Interviewer: What chemical problem does this site pose?

Designer: The target, putative gland protein G7E05 from Heterodera, presents aromatic and aliphatic side chains mixed with charged and polar groups. A binder has to cover the greasy surface without leaving the polar groups cut off from water and unpaired.

Interviewer: The target sequence is: MYKFLFFPHFCILIKAISGLHCWNSNMILLSEMPEKGSVTVHQCPSGHQCVTANCWLGVGNYIVQKCVPDQPGARNYCKDFNNICQMGFFGMPIHCSSCKGDLCNEARN

The starting antibody Fv is: VH: EVQLVQSGAEVKKPGASVKVSCEASGYTFADYFINWVRQATGQGPEWMGWMDFYLELEGYAQKFQGRVTLTGDTSISTAYMELSSLRSEDTAVYYCARTDYEDDKIILHLLGLWGRGTLVTVSS VL: DIVMTQSPSILSASVGDRVTITCRASQTNIKTLAWYQQKPAEAPKLLIYKASTLQSGVPSRFSGSGSGTEFTLTISSLQPDDFGIYYCQQFYGPTYNFGQGTKVEIK

Predicted complex (target, then binder):
């Protein structure tokens, strides 16, 4: 997983490259799935998990992949996201889930 | 008293960036989305984007994708809009506007509370 | 993008007149529509949302109607305070689009 070389400030760099990594996408309105080039990798702060969410808006999807703070039960983030999707965007929730494995938050249908 | 207080007018040169602030008071900041809307003289309003500070969601108008960045600091109840690579056609009044509630539900389609606007002038 | 087209661009009217402003959408998939009034050097003020629901504090002489691609704002008896520019605004989640405006001025 890690491709970094060690530097004179070894402890700082090792700490910076260890930890949870999540896919990171910033909303795609014109595509059902994010294009490969529009998705990056984000190292999460301590106490975070990965999320993948998808809201169908009628002509495209609103897709979210990101680090989010740990919540008691990932349902809190997804419950609120699905409510915003239905009530705020007048859309249809397709999927929302959280996970704690590296890059576990692939976009879903 | 529920209000949005915006930062003062800015004069910028082409190629620069501007960051406009919008300080909320009288309500729980993170419970609402903040929208940014600009208006050039003699033209209709033009929506730029919105941000949610609870789930950290954001949406941008296609025209501004890549040039506008929306951020906020919940500890001081303040939203920010930064527009980069300024051009003369970016001269406009920039408003922040809050979504509203109806019966304890967030109504994203309703912009009921507006700041007074921030004039940004881009000139050589 | 959805284009919102207002007509007329300029409406000259007298106090007491019934005025009607039309807003037409380029697509049929609009989820909701709002109307705003703007006075010189002021931010837009919300009048109507969900096409026909009157915002709190807005006089009852204002009304909205329409669905699909065509919406109207009606002022039943124009008052001196009603002169200004009116904008329609659609919401097609998560985006907003405004019309170009209709200026209501003294005849």
């Amino acid at each position: 997983m890690y491709k970094f070389l060690f530097f004179p400030h070894f402890c700082i760099l090792i700490k910076a490259i260890s930890g949870l990594h999540c896919w990171n996408s910033n909303m795609i309105l014109l595509s059902e799935m994010p294009e490969k080039g529009s998705v990056t990798v984000h190292q999460c702060p301590s106490g975070h998990q990965c999320v993948t969410a998808n809201c169908w808006l009628g002509v495209g999807n609103y897709i979210v992949q990101k680090c989010v703070p740990d919540q008691p039960g990932a349902r809190n983030y997804c419950k609120d996201f699905n409510n915003i999707c239905q009530m705020g965007f007048f859309g249809m929730p397709i999927h929302c889930s959280s996970c704690k494995g590296d890059l576990c938050n692939e976009a879903r249908n | 008293e529920v209000q949005l207080v915006q930062s003062g007018a800015e004069v910028k040169k082409p190629g620069a960036s501007v960051k406009v602030s919008c300080e909320a008071s009288g309500y729980t900041f993170a419970d609402y989305f903040i929208n940014w809307v600009r208006q050039a003289t003699g033209q209709g309003p033009e929506w730029m984007g919105w941000m949610d500070f609870y789930l950290e969601l954001e949406g941008y108008a296609q025209k501004f994708q890549g040039r506008v960045t929306l951020t906020g600091d919940t500890s001081i109840s303040t939203a920010y809009m930064e527009l980069s690579s300024l051009r003369s056609e970016d001269t406009a009044v920039y408003y922040c506007a809050r979504t509203d509630y109806e019966d304890d539900k967030i109504i994203l389609h309703l912009l009921g509370l507006w700041g007074r606007g921030t004039l940004v002038t881009v000139s050589s | 993008d959805i284009v919102m087209t207002q007509s007329p661009s300029i409406l000259s009217a007298s106090v007491g007149d019934r005025v009607t402003i039309t807003c037409r959408a380029s697509q049929t998939n609009i989820k909701t529509l709002a109307w705003y009034q703007q006075k010189p050097a002021e931010a837009p003020k919300l009048l109507i949302y969900k096409a026909s629901t009157l915002q709190s504090g807005v006089p009852s002489r204002f009304s909205g109607s329409g669905s699909g691609t065509e919406f109207t704002l009606t002022i039943s008896s124009l008052q001196p305070d009603d002169f200004g520019i009116y904008y329609c605004q659609q919401f097609y989640g998560p985006t907003y689009n405004f019309g170009q405006g209709t200026k209501v001025e003294i005849k």

How should I read the results?

Designer: Every structure and outcome here is computed, and none has been confirmed by experiment. Binder residues are labelled heavy or light, and all others are the target's. Numbering runs sequentially along each chain, with no antibody scheme. The baseline is the best design so far.

Interviewer: The first step is heavy Tyr54Ile. The tyrosine rests against Asp80 and hydrogen-bonds to it. Would I regret ordering this?

Designer: Probably; predicted binding gets worse. The variant has no reliable pose, but isoleucine cannot offer that side-chain hydrogen bond, which may explain the loss.

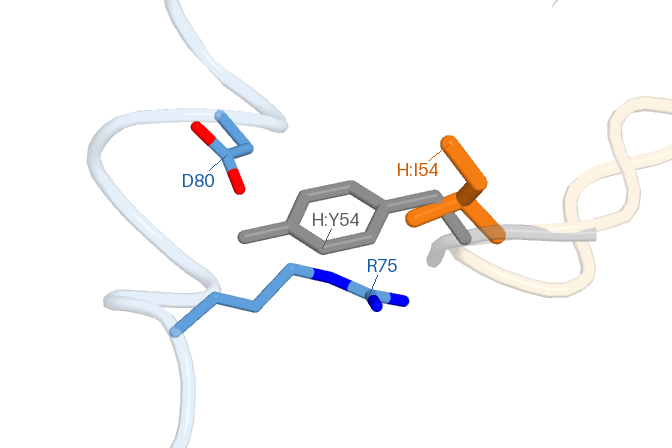
Heavy Tyr54Ile beside Arg75 and Asp80, with the old side chain gray, the new one orange and target residues blue. The close-ups each come from a single predicted structure, whose polar contacts are dashed; some don't hold up in repeat predictions, and the text doesn't count them.

Interviewer: Heavy Leu57 lies against Val64 and Phe81. Is heavy Leu57Tyr worse at binding than the baseline?

Designer: Yes, it is predicted to be far worse. Its placement is uncertain, though I suspect a rigid phenol ring is too bulky for this spot between a target strand and helix.

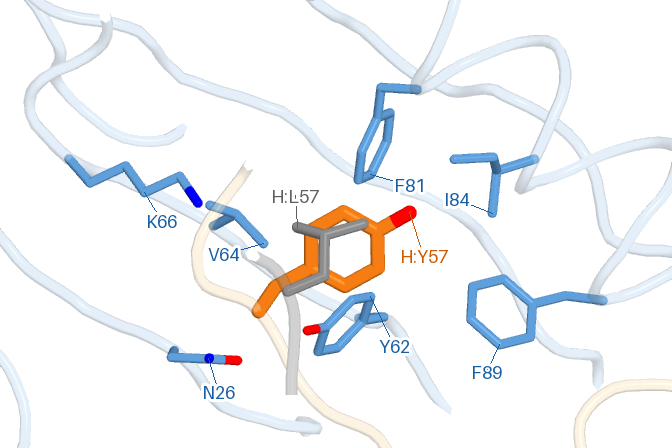
Heavy Leu57Tyr among target residues including Tyr62, Val64 and Phe81.

Interviewer: Heavy Glu58 touches Asn26 and makes a backbone hydrogen bond to Tyr62. What is your verdict on heavy Glu58Tyr: help, hindrance or neither?

Designer: A help to predicted binding, so it joins the baseline. Tyrosine keeps both contacts and adds a backbone hydrogen bond to Asn26, while heavy Glu56 loses its backbone bond to Lys66. The ring may seat this stretch of backbone more favorably.

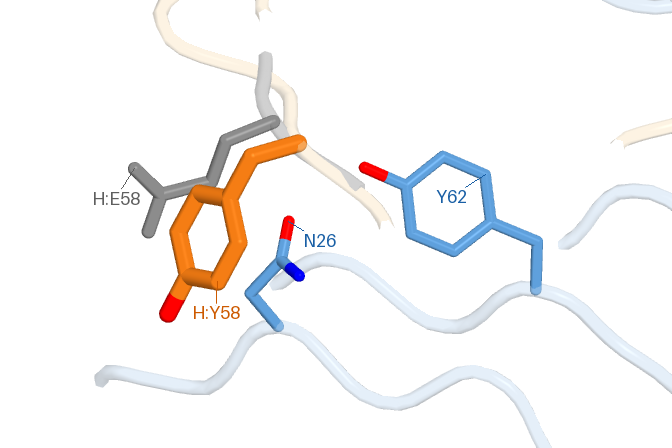
Heavy Glu58Tyr with target Asn26 and Tyr62.

Interviewer: Light Lys31 leans on Phe90 and hydrogen-bonds to the backbone of Phe89 and Phe90. Does light Lys31Gly improve affinity?

Designer: No, modelled affinity drops. Glycine makes no lasting contact, presumably because it has neither lysine's reach nor its amino group.

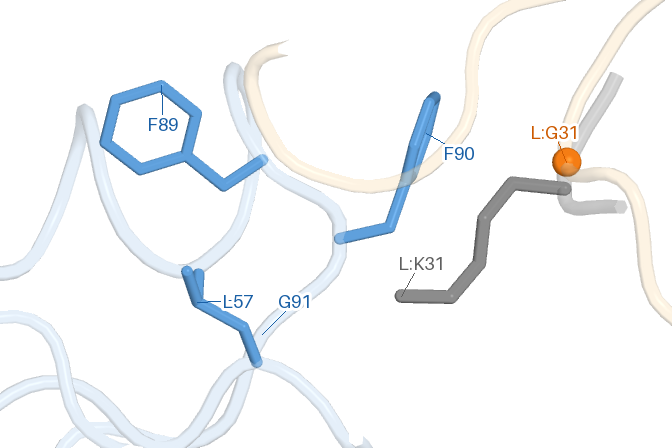
Light Lys31Gly near target Leu57, Phe89, Phe90 and Gly91.

Interviewer: Light Tyr92 sits against Val59. Is binding lost with light Tyr92Lys?

Designer: Yes, predicted binding declines. Lysine still touches Val59, but contacts shift in the third heavy-chain binding loop. Heavy Ile107 and heavy His109 pick up Gly88, while heavy Lys105 leaves Met87 and heavy Leu108 leaves Gly88 and Phe89. Either that shift or the missing ring could be responsible.

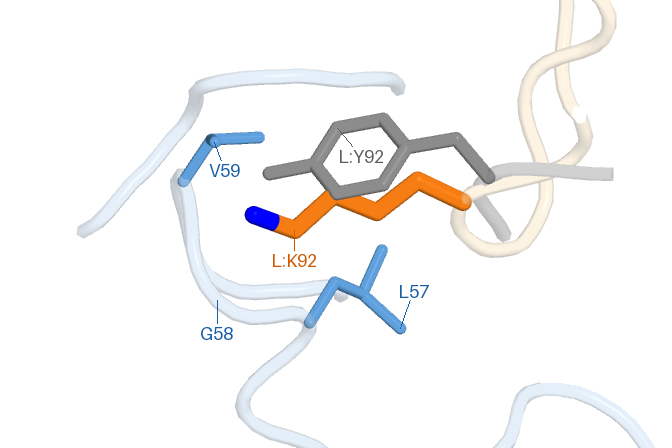
Light Tyr92Lys beside target Leu57, Gly58 and Val59.

Interviewer: Heavy Trp50 contacts both Tyr62 and Phe89. Does heavy Trp50Ile leave affinity intact?

Designer: No, computed affinity drops sharply, and no dependable pose emerges. Isoleucine is probably too small to span two aromatic residues as the broad indole does.

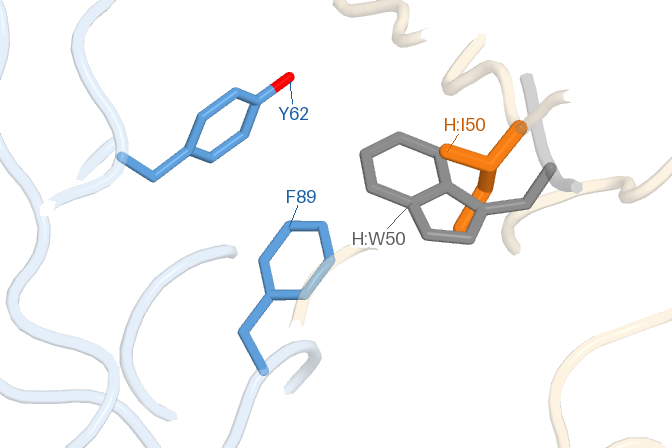
Heavy Trp50Ile with target Tyr62 and Phe89.

Interviewer: Heavy Leu55 now nestles against Tyr77, Asp80 and Ile84, with backbone hydrogen bonds to Lys66 and Tyr77. Is heavy Leu55Val an order I'd regret?

Designer: Probably; predicted binding gets much worse. The geometry is unresolved, but valine is shorter and branches next to the backbone, so it may fail to reach the target helix despite being hydrophobic.

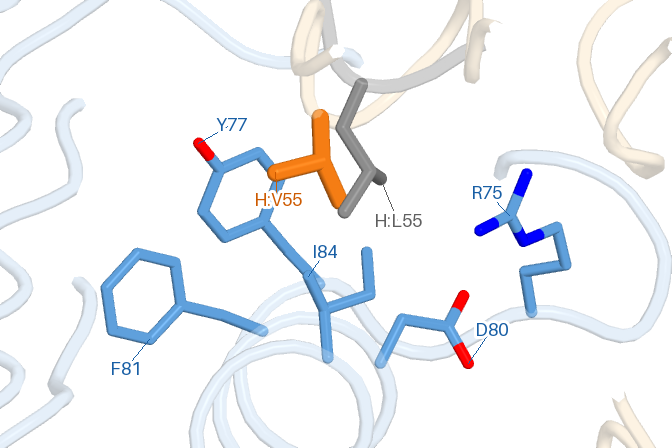
Heavy Leu55Val near target Tyr77, Asp80, Phe81 and Ile84.

Interviewer: Light Phe91 meets Phe89 and Phe90. Does light Phe91Leu bind worse than the baseline?

Designer: Yes, worse in the prediction. Leucine holds on to Phe90 but loses Phe89, suggesting that a ring covers this aromatic pair better.

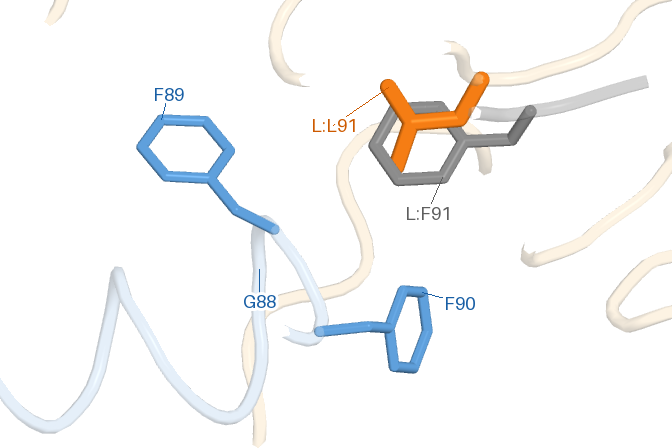
Light Phe91Leu beside target Gly88, Phe89 and Phe90.

Interviewer: Heavy Phe33 rests on Ile84. Is heavy Phe33Leu a help, a hindrance or neither?

Designer: A hindrance to modelled binding. Leucine still touches Ile84, so the contacts alone don't explain it. It may simply cover less surface.

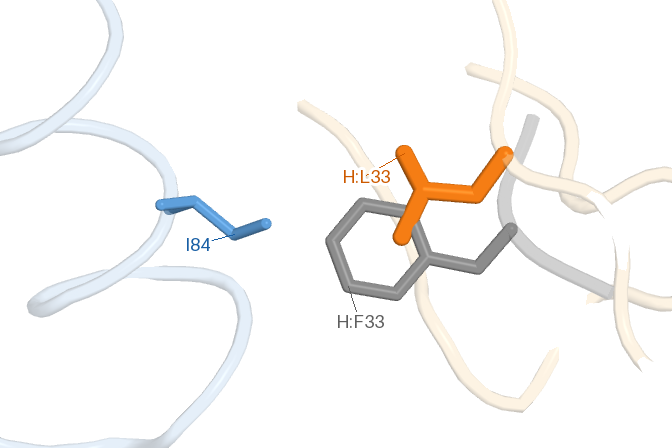
Heavy Phe33Leu with target Ile84.

Interviewer: Back to heavy Leu55, which lies along Tyr77, Asp80 and Ile84. Does heavy Leu55Glu improve affinity?

Designer: No, expected affinity falls steeply, and the pose is unreliable. A carboxylate would plausibly be costly to bury here, especially beside the negative Asp80.

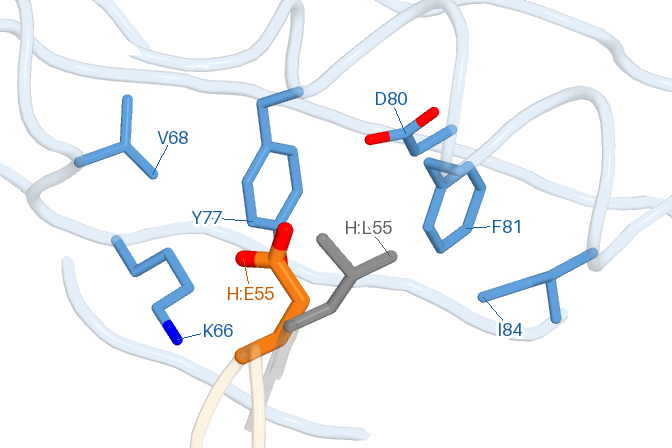
Heavy Leu55Glu laid onto the earlier design's pose, near target Lys66, Tyr77, Asp80, Phe81 and Ile84.

Interviewer: Heavy Phe33Val also replaces the ring that rests on Ile84. Is binding lost?

Designer: Yes, predicted binding declines greatly. Valine has no stable target contact, although heavy Leu108 now reaches Ile84. The trend from phenylalanine through leucine to valine suggests that size and reach matter here.

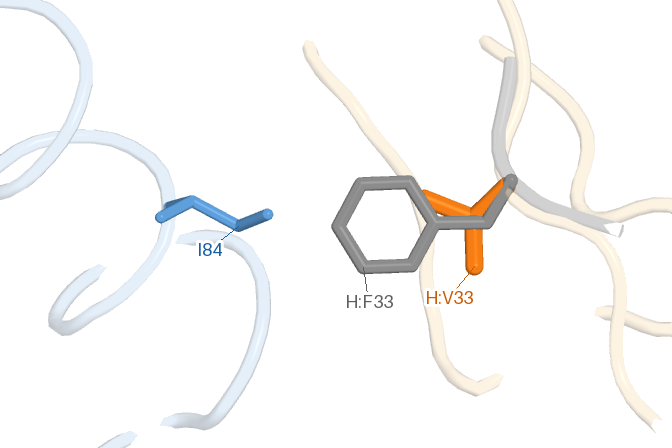
Heavy Phe33Val with target Ile84.

Interviewer: In the baseline, heavy Leu57 touches Tyr62, Val64 and Phe81. Does heavy Leu57Phe leave affinity intact?

Designer: No, computed affinity is far lower, with no trustworthy pose. Since tyrosine also fares badly, the ring's bulk or shape is a likelier problem than the hydroxyl.

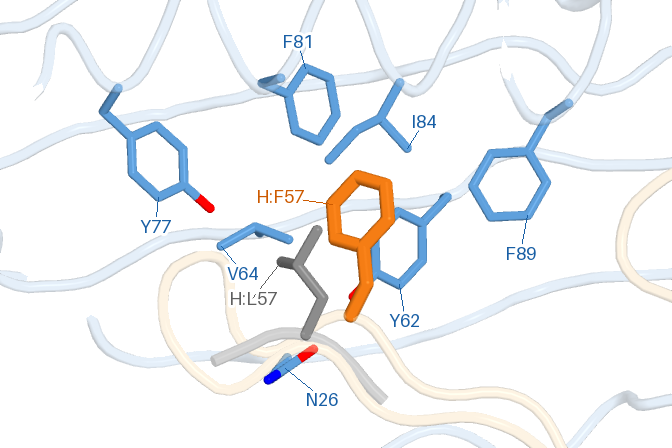
Heavy Leu57Phe among target residues including Tyr62, Val64 and Phe81.

Interviewer: Heavy Asp52 makes no consistent contact with the target. Would I regret ordering heavy Asp52Tyr?

Designer: No, it greatly improves predicted binding and enters the baseline. Tyrosine settles against Ile84, while heavy Leu55 gives up Ile84 and heavy Lys105 gives up Met87. The likely benefit is replacing a short, charged side chain with a ring that reaches the helix's hydrophobic face.

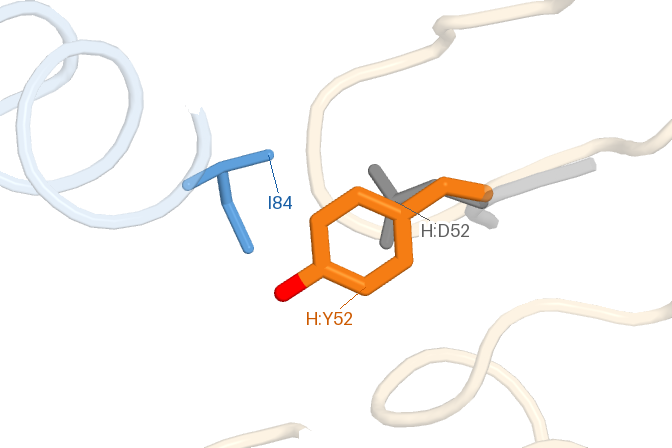
Heavy Asp52Tyr with target Ile84.

Interviewer: Light Pro94 touches Ile28, Leu57 and Phe89 on the target. Is light Pro94Ala worse at binding than the baseline?

Designer: No, it is predicted to be better, and it is carried forward. Alanine keeps target Leu57 and Phe89 but loses Ile28, so the contacts don't account for the gain. Removing proline's constraint may let the loop settle more comfortably.

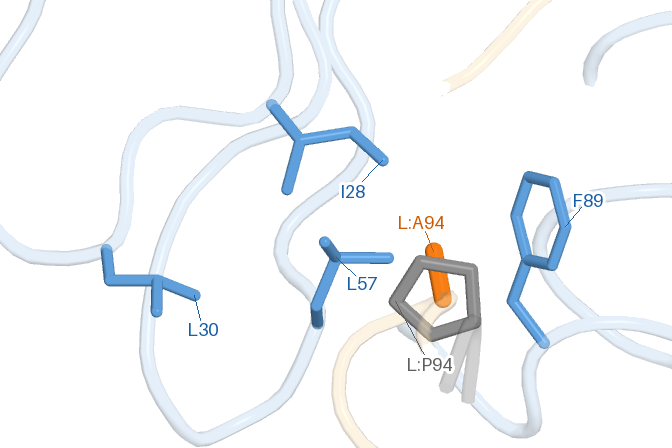
Light Pro94Ala near target Ile28, Leu30, Leu57 and Phe89.

Interviewer: Heavy Glu56 forms a salt bridge with Lys66. What is your verdict on heavy Glu56Gly: help, hindrance or neither?

Designer: Neither, really. Modelled binding is about the same, so the baseline keeps glutamate. Glycine makes a backbone hydrogen bond to Lys66, which may offset the lost salt bridge.

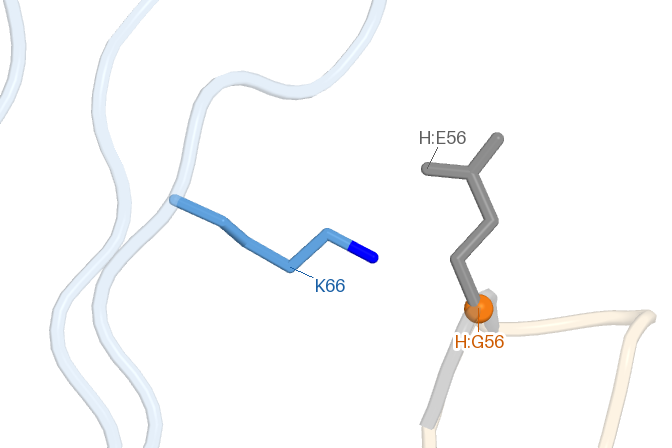
Heavy Glu56Gly with target Lys66.

Interviewer: Light Gly93 only grazes target Ile28, Leu30, Leu57 and Val59. Does light Gly93Ala improve affinity?

Designer: No, predicted affinity is about steady, and glycine stays. The added methyl meets target Leu57, apparently too small a change to matter.

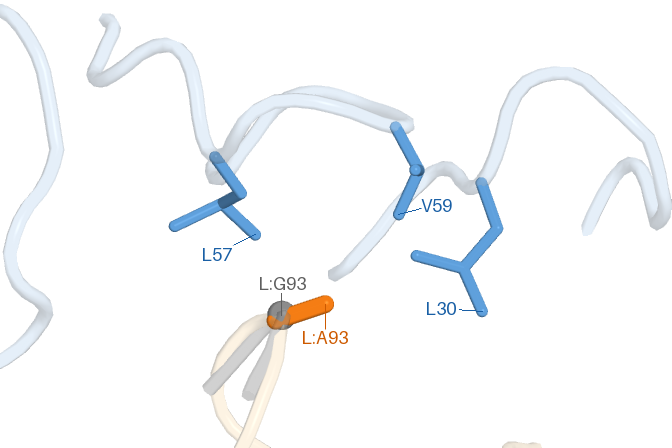
Light Gly93Ala beside target Leu30, Leu57 and Val59.

Interviewer: Heavy Tyr54 still touches and hydrogen-bonds to Asp80. Does heavy Tyr54Lys leave affinity intact?

Designer: Yes, expected affinity is essentially intact, though the edit isn't adopted. Lysine forms a salt bridge with Asp80, heavy Lys105 regains Met87, and heavy Leu55 loses its backbone bond to Lys66. Taken with the isoleucine step on an earlier baseline, this suggests that a polar partner for Asp80 matters more than a ring.

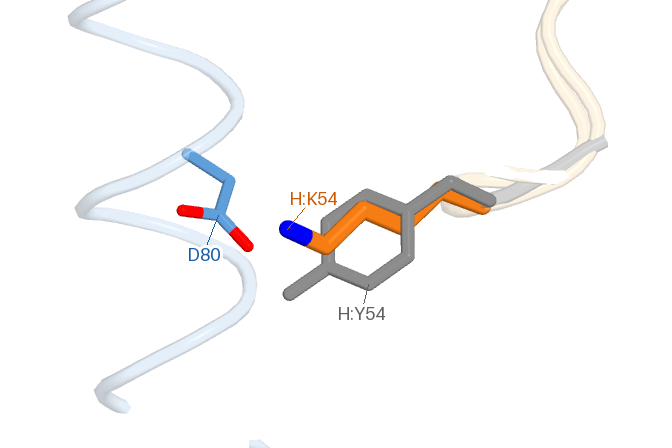
Heavy Tyr54Lys with target Asp80.

Interviewer: Which design comes out best overall?

Designer: The one carrying heavy Glu58Tyr, heavy Asp52Tyr and light Pro94Ala. It is predicted to bind far better than the start, with a confidently modelled interface.

Its sequence is: VH: EVQLVQSGAEVKKPGASVKVSCEASGYTFADYFINWVRQATGQGPEWMGWMYFYLELYGYAQKFQGRVTLTGDTSISTAYMELSSLRSEDTAVYYCARTDYEDDKIILHLLGLWGRGTLVTVSS VL: DIVMTQSPSILSASVGDRVTITCRASQTNIKTLAWYQQKPAEAPKLLIYKASTLQSGVPSRFSGSGSGTEFTLTISSLQPDDFGIYYCQQFYGATYNFGQGTKVEIK

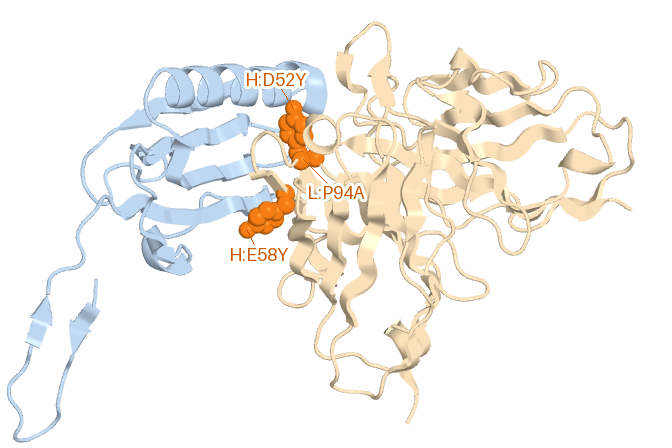
The whole final complex, with the target pale blue, the binder pale orange and the side chains that differ from the start as orange spheres.

Interviewer: So what does this target want from a binder?

Designer: The predictions favor an interface built around the second heavy-chain binding loop. They favor aromatic rings at heavy 33 and heavy 52 over Ile84, tryptophan at heavy 50 across Tyr62 and Phe89, and tyrosine at heavy 58 beside Asn26. Leucine suits heavy 55 and heavy 57, near Phe81, while heavy 54 does best with a partner for Asp80, either tyrosine or lysine.

At the target's loops, they favor light Lys31 and light Phe91 by Phe89 and Phe90, light Tyr92 on Val59, and alanine over proline at light 94. Heavy 56 tolerates glycine, and light 93 tolerates alanine.

They argue against shrinking the large hydrophobic side chains, stripping light 31 to glycine, or placing lysine at light 92. The steepest predicted losses come from rings at heavy 57, valine or glutamate at heavy 55, isoleucine at heavy 50 and valine at heavy 33.